How does an antibody grip a surface where acidic side chains, lysines and small nonpolar groups lie close together? A charge that suits one spot may be repelled at the next, and a buried polar group needs a partner to replace the water it loses. This site belongs to a stress-response A/B barrel domain-containing protein from Fusarium. Every structure and binding verdict here comes from computation, with no experiment behind it.

Target sequence: MANRIHRITMFKMPSKDDQAVLLEQYNKLSANQQKDGKPYILSMVVGAADEDARSQGYHFVSKTEFASMEDMKYYDDECKAHNDLKTAVKTLGVQGVLTIYFKPQAIGGVDNA

Starting antibody Fv: VH: EVQLVQSGAEVKKPGESLKISCKGSGYTFTRYLMHWVRQAPGQRLEWMGSINSSDGKPAYNQKFKDRFVFSLDTSVSTAYLQISSLKAEDTAVYYCARHTNTGMEYWGQGTTVTVSS VL: DIQMTQSPSSVSASVGDRVTITCSASQGVYGDLNWYQQKPGKAPKLLIYHAKYLQSGVPSRFSGSGSGTDFTLTISSLQPEDFATYYCQYDGLFYSTFGGGTKLEIK

Heavy- and light-chain residues carry the prefixes H: and L:, and unprefixed residues belong to the target. Numbering is sequential along each chain.

In the starting model, L:Asp32 forms salt bridges with Lys86 and Lys90, L:Asp91 with Lys90, and L:Lys52 with Glu78. L:Leu93 and L:Phe94 cover the strand from Val94 to Val97, while H:Tyr32, H:Leu33 and H:His99 gather around Lys90 and Thr91. Each mutant is built from and compared with the reference, the best design so far.

## Mutant 1

Q: Is H:Thr102Leu/L:Tyr53Trp predicted to improve binding, or is it a liability?

A: It is a predicted liability. In the reference, H:Thr102 in CDR-H3 grazes Thr87, and L:Tyr53 in CDR-L2 rests against Lys80. The mutant cannot be placed reliably on the target. Both replacements add nonpolar bulk, which may fit this polar helical surface poorly, but either could be responsible.

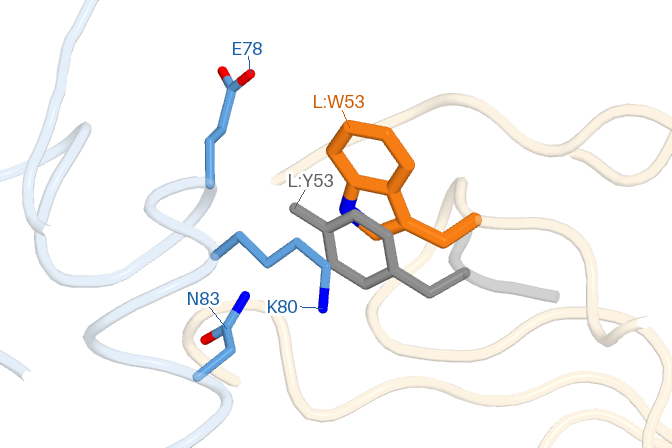
L:Tyr53Trp near Glu78, Lys80 and Asn83, with the old side chain gray, the new one orange and target residues blue. Throughout, dashed lines are the polar contacts of just the one model drawn; the text counts only contacts that most of the models share.

## Mutant 2

Q: Can I order H:Gly103Ser/L:Asp32Ser without worrying about losing binding?

A: Yes, predicted binding holds about steady. H:Ser103 brushes Thr87, as the glycine does. In CDR-L1, L:Ser32 gives up both lysine salt bridges and finds no lasting partner, and L:Asp91 stops packing on Lys90. Exposed ion pairs may be worth little once their cost in hydration is paid, although the second replacement could mask a loss. The reference stays.

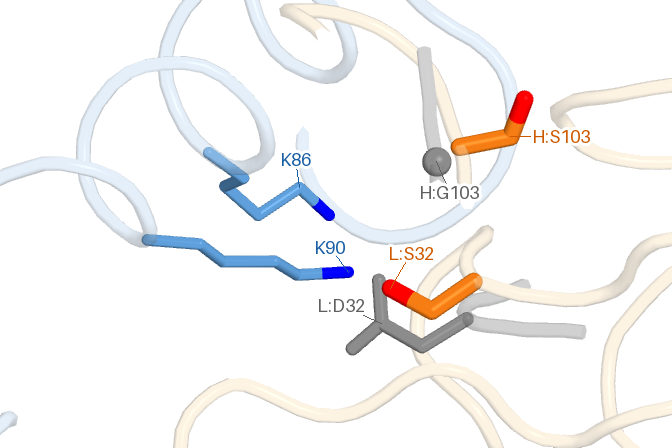
L:Asp32Ser and H:Gly103Ser, shown with Lys86 and Lys90.

## Mutant 3

Q: Weaker or stronger in the model: the binder with L:Tyr30His?

A: Neither, so the reference stays. L:Tyr30 in CDR-L1 packs against Asp76 and hydrogen-bonds to Lys86 through its backbone. The smaller histidine ring only skims Asp76, Asp77 and Lys86, but H:Asn52 gains a hydrogen bond to Asp18, which may compensate.

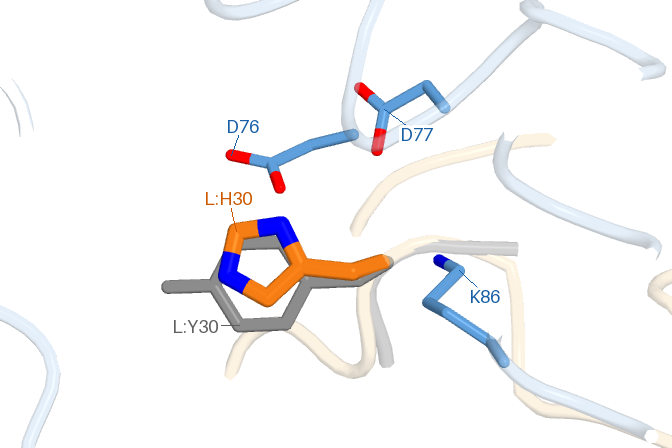
L:Tyr30His beside Asp76, Asp77 and Lys86.

## Mutant 4

Q: If we introduce H:Asn101Val/H:Thr102Asn, should we expect the binder to improve?

A: No, expect a decline. Both original CDR-H3 residues lightly touch Thr87, and H:Asn101 also reaches Ala88. No dependable binding mode emerges for the mutant. Such faint contacts do not explain the loss, and this pair alone cannot show which replacement matters.

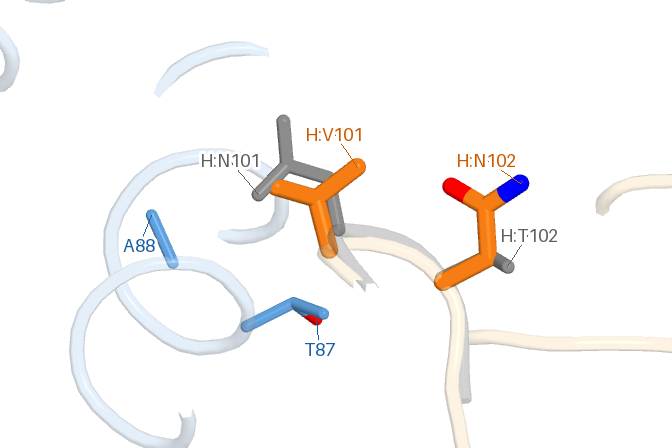
H:Asn101Val/H:Thr102Asn, shown with Thr87 and Ala88.

## Mutant 5

Q: Is H:Thr100Glu predicted to improve binding, or is it a liability?

A: It improves predicted binding and becomes the reference. This CDR-H3 threonine grazes Thr87 and Thr91, and the glutamate grazes only Thr87. Elsewhere, H:Leu33 loses its packing on Thr91, L:Asp32 its salt bridge to Lys90, and L:Asp91 its packing on Lys90. The contacts do not explain the gain. Extra negative charge may suit a helix bearing two lysines, but the glutamate forms no salt bridge.

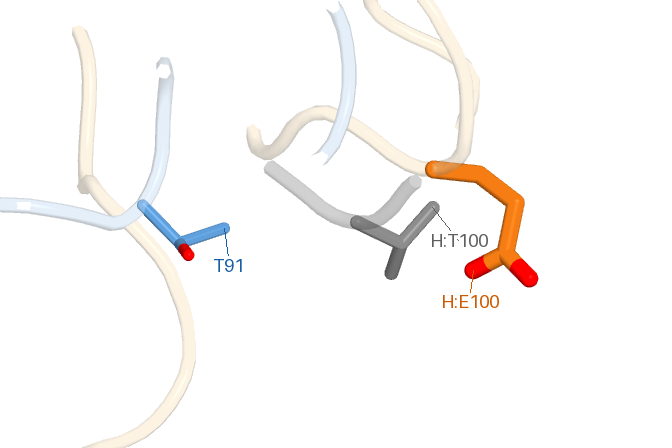
H:Thr100Glu, shown with Thr91.

## Mutant 6

Q: Can I order H:Arg31Tyr without worrying about losing binding?

A: No, predicted binding drops. H:Arg31 in CDR-H1 sits at the rim, just reaching Val21 and Thr91. With tyrosine, the complex is no longer modelled with confidence. A rigid ring may be harder to accommodate here than a flexible chain that can turn toward water.

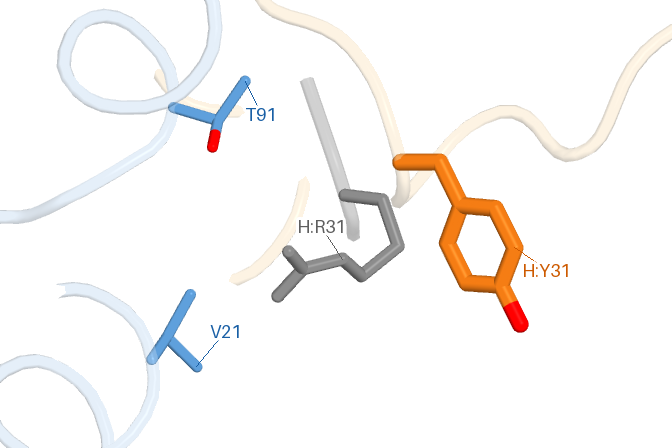
H:Arg31Tyr near Val21 and Thr91.

## Mutant 7

Q: Weaker or stronger in the model: the binder with H:Thr102Asn?

A: Neither, and the reference is unchanged. The threonine skims Asn83 and Thr87, and asparagine keeps the light touch on Thr87. One small polar side chain apparently substitutes for another. This points toward H:Asn101Val as the trouble in mutant 4, although that mutant lacks H:Glu100.

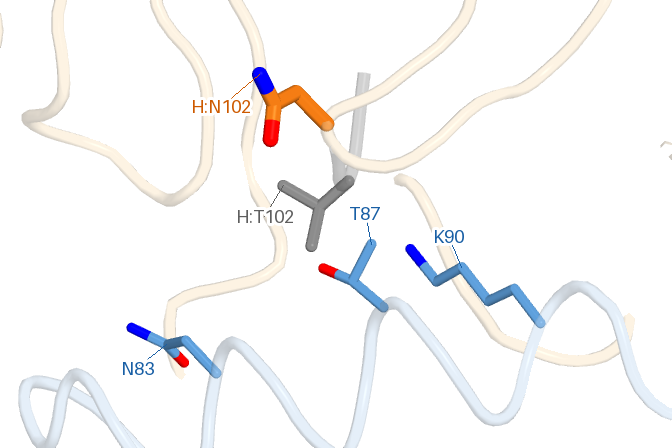
H:Thr102Asn, shown with Asn83, Thr87 and Lys90.

## Mutant 8

Q: If we introduce H:Leu33Asp, should we expect the binder to improve?

A: No, expect a steep decline. H:Leu33 in CDR-H1 packs against Lys90, and the aspartate mutant has no trustworthy pose. An acid beside a lysine looks attractive, but much of a lysine side chain is hydrocarbon. This position probably needs to cover that stem, which a short, charged group does poorly.

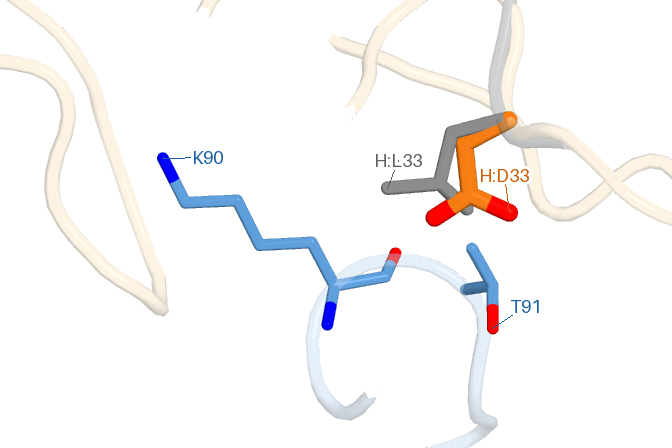
H:Leu33Asp overlaid on the reference pose, with Lys90 and Thr91.

## Mutant 9

Q: Is H:Asn101Leu predicted to improve binding, or is it a liability?

A: It is a severe predicted liability. The asparagine makes only glancing contact with Thr87, yet leucine leaves the docking uncertain. Together with the valine in mutant 4, this suggests that asparagine helps shape CDR-H3 in a way that the target contacts do not reveal.

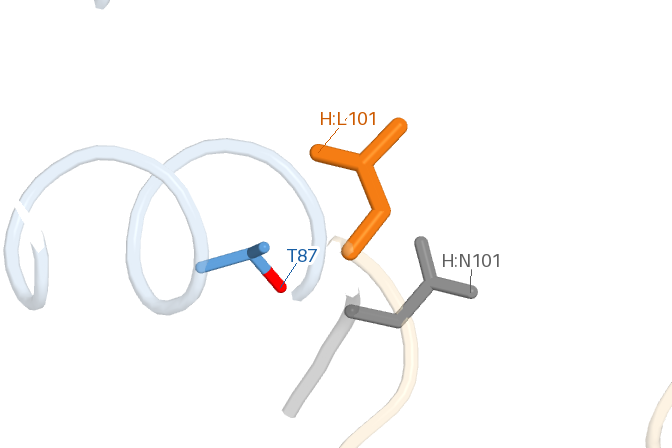
H:Asn101Leu overlaid on the reference pose, with Thr87.

## Mutant 10

Q: Can I order L:Gly92His without worrying about losing binding?

A: No, predicted binding falls sharply. L:Gly92 hardly reaches Lys90, and no convincing complex is found with histidine. The glycine lies in CDR-L3 between L:Asp91 and L:Leu93, both of which engage Lys90, so a projecting ring could disturb the loop that positions them.

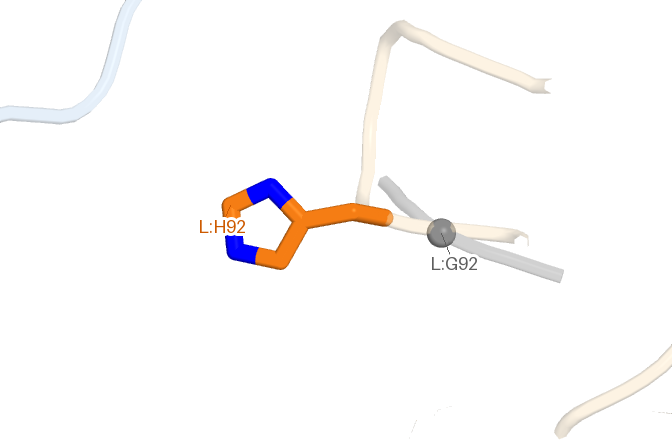
Close-up of L:Gly92His, with no target residue near enough to be drawn.

## Mutant 11

Q: Weaker or stronger in the model: the binder with L:Gly92Phe?

A: Much weaker. Again, a glycine that brushes Lys90 gives way to a ring, and the pose becomes unreliable. Since polar and nonpolar aromatics fare alike, shape is a likelier cause than polarity.

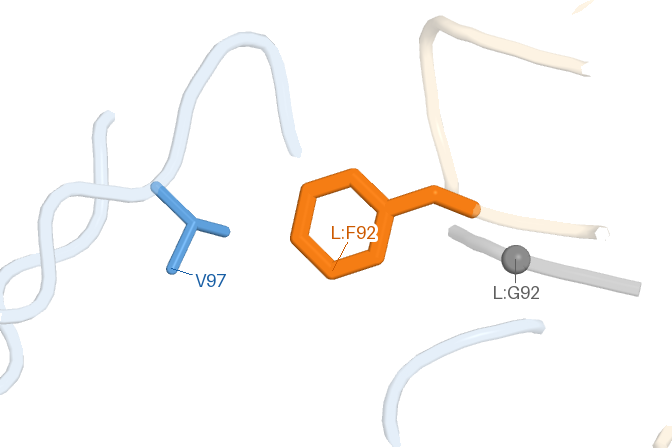
L:Gly92Phe, shown with Val97.

## Mutant 12

Q: If we introduce L:Tyr30Lys, should we expect the binder to improve?

A: No, expect a large decline. The tyrosine lies against Asp76, with its backbone bonded to Lys86, whereas the lysine mutant settles into no credible pose. Despite the nearby acids, a full positive charge may be repelled by Lys86. The tolerance for histidine suggests that a flat, largely neutral ring suits this spot.

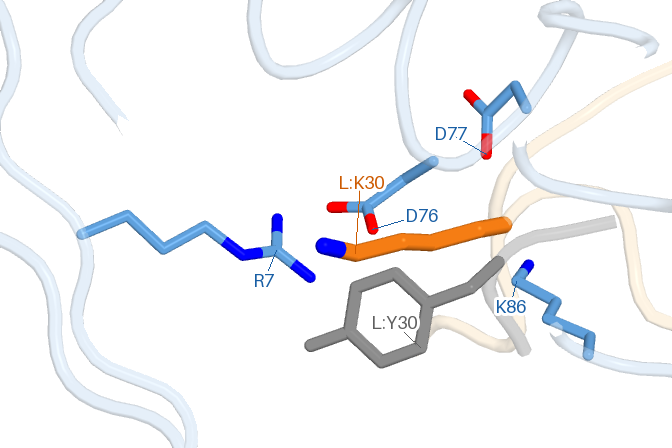
L:Tyr30Lys overlaid on the reference pose, with Arg7, Asp76, Asp77 and Lys86.

## Mutant 13

Q: Is H:Arg31Ser predicted to improve binding, or is it a liability?

A: Neither; it is neutral in the prediction and is not kept. Serine retains the faint contact with Thr91 and loses the one with Val21. Arginine's charge and length thus seem dispensable, so the decline with tyrosine more likely reflects the added ring.

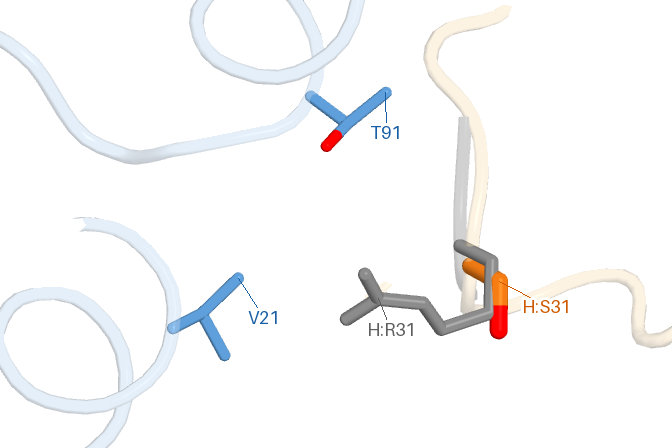
H:Arg31Ser near Val21 and Thr91.

## Mutant 14

Q: Can I order H:Ser54Arg without worrying about losing binding?

A: Yes, predicted binding improves, and this mutant becomes the reference. H:Ser54 in CDR-H2 has no stable contact with the target. Arginine forms a salt bridge with Asp18 and a hydrogen bond to the backbone of Thr91, and H:Asn52 also bonds to that backbone. A long side chain with several hydrogen-bond donors can apparently span a gap that serine cannot.

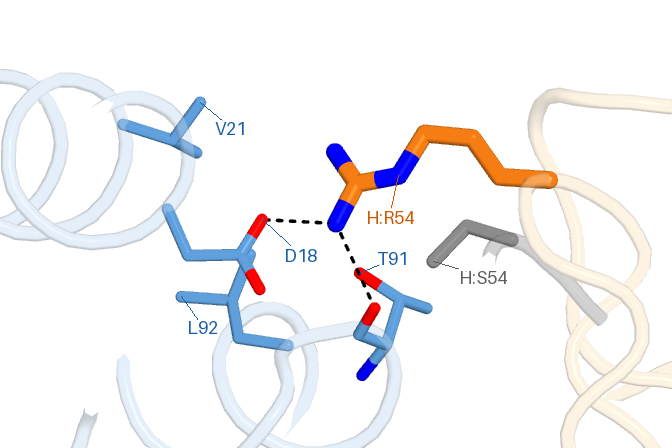
H:Ser54Arg, shown with Asp18, Val21, Thr91 and Leu92.

## Mutant 15

Q: Weaker or stronger in the model: the binder with L:Asp32Val?

A: Weaker. The salt bridge to Lys86 becomes plain packing. L:His50 gains a hydrogen bond to Thr87, but H:Arg54 loses its bond to the Thr91 backbone and L:Tyr53 its bond to the Glu78 backbone. Since serine is tolerated in mutant 2, albeit with a second replacement and an earlier reference, lost charge may not be the whole cause. A branched, nonpolar group may sit badly beside the lysine's charged tip.

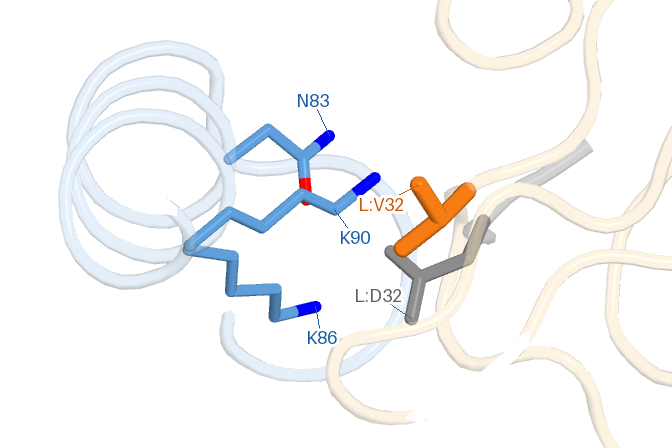
L:Asp32Val near Asn83, Lys86 and Lys90.

## Mutant 16

Q: If we introduce H:Leu33Tyr/L:Gly92Pro, should we expect the binder to improve?

A: Yes, improvement is expected, and the pair enters the reference. Where leucine packs only on Lys90, H:Tyr33 covers Lys90, Thr91 and Leu92 and hydrogen-bonds to the Leu92 backbone. L:Pro92 turns glycine's passing contact with Lys90 into a backbone hydrogen bond. H:Tyr32 now packs on Thr91, and H:Thr102 bonds to Asn83 and packs on Lys86, while H:Asn52 loses its bond to Thr91.

Tyrosine plausibly extends the cover that leucine provides, and compact proline may brace the loop without projecting as the aromatics do. Neither is tested alone, so the credit belongs to the pair.

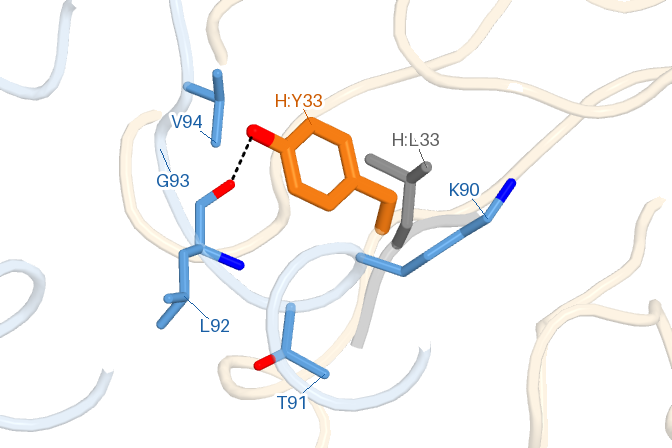
H:Leu33Tyr with Lys90, Thr91, Leu92, Gly93 and Val94, the earlier binder overlaid on the new pose.

## Mutant 17

Q: Is H:Asp55Asn/H:Asn101Lys predicted to improve binding, or is it a liability?

A: It is a major predicted liability. Position H:55 in CDR-H2 makes no lasting target contact with either side chain. H:Lys101 grazes Thr87, as asparagine does, and also Lys90. Both replacements make the binder more positive, and repulsion from Lys90 is plausible. The result fits the other losses at H:101, but the two effects cannot be separated.

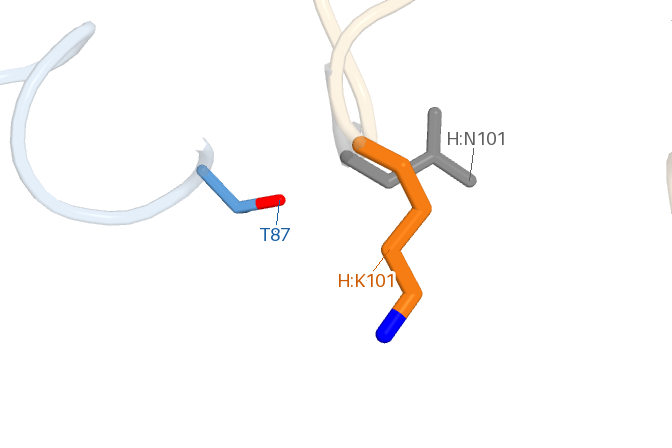
H:Asn101Lys beside Thr87.

## What the target wants

The best design is mutant 16, which carries H:Leu33Tyr/H:Ser54Arg/H:Thr100Glu/L:Gly92Pro. Its interface is modelled with confidence, and its predicted binding is far better than that of the starting antibody.

Final sequences: VH: EVQLVQSGAEVKKPGESLKISCKGSGYTFTRYYMHWVRQAPGQRLEWMGSINSRDGKPAYNQKFKDRFVFSLDTSVSTAYLQISSLKAEDTAVYYCARHENTGMEYWGQGTTVTVSS VL: DIQMTQSPSSVSASVGDRVTITCSASQGVYGDLNWYQQKPGKAPKLLIYHAKYLQSGVPSRFSGSGSGTDFTLTISSLQPEDFATYYCQYDPLFYSTFGGGTKLEIK

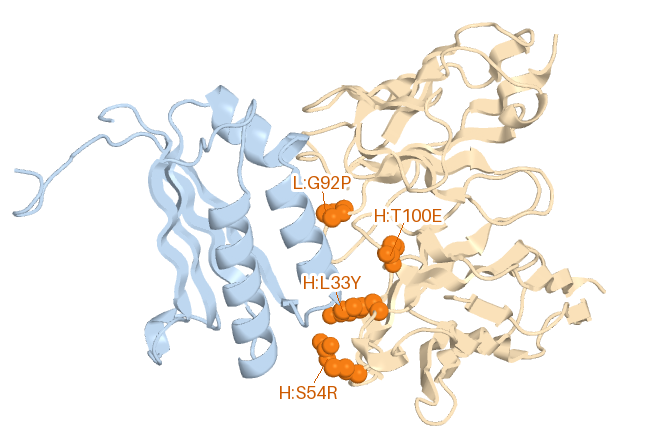
The final complex, with the target pale blue, the binder pale orange and the side chains that differ from the start as orange spheres.

The predictions favor a binder that surrounds Lys90. H:Tyr33, H:His99, H:Thr102 and L:Leu93 pack against it, L:Asp91 pairs with its charge, and the backbone at L:91 and L:92 supplies hydrogen bonds. Next to it, H:Tyr32 covers Thr91, and the nonpolar L:Leu93 and L:Phe94 cover Val89 and the Val94 to Val97 strand. Around Asp76 to Asn83, the light chain offers the rings of L:Tyr30, L:His50 and L:Tyr53. Further salt bridges join H:Arg54 to Asp18, L:Lys52 to Glu78 and L:Asp32 to Lys86. Several of these positions are never varied, so their roles rest on the modelled contacts alone.

Among the positions tested, the predictions favor arginine at H:54, glutamate at H:100, and tyrosine at H:33 together with proline at L:92. They also favor keeping asparagine at H:101, a ring at L:30 and small polar residues at H:102 and L:32. They disfavor aspartate at H:33, lysine at L:30, valine at L:32, tyrosine at H:31 and aromatics at L:92. A nearby opposite charge does not guarantee a predicted gain, and positions that scarcely touch the target, such as H:101 and L:92, can be among the most sensitive.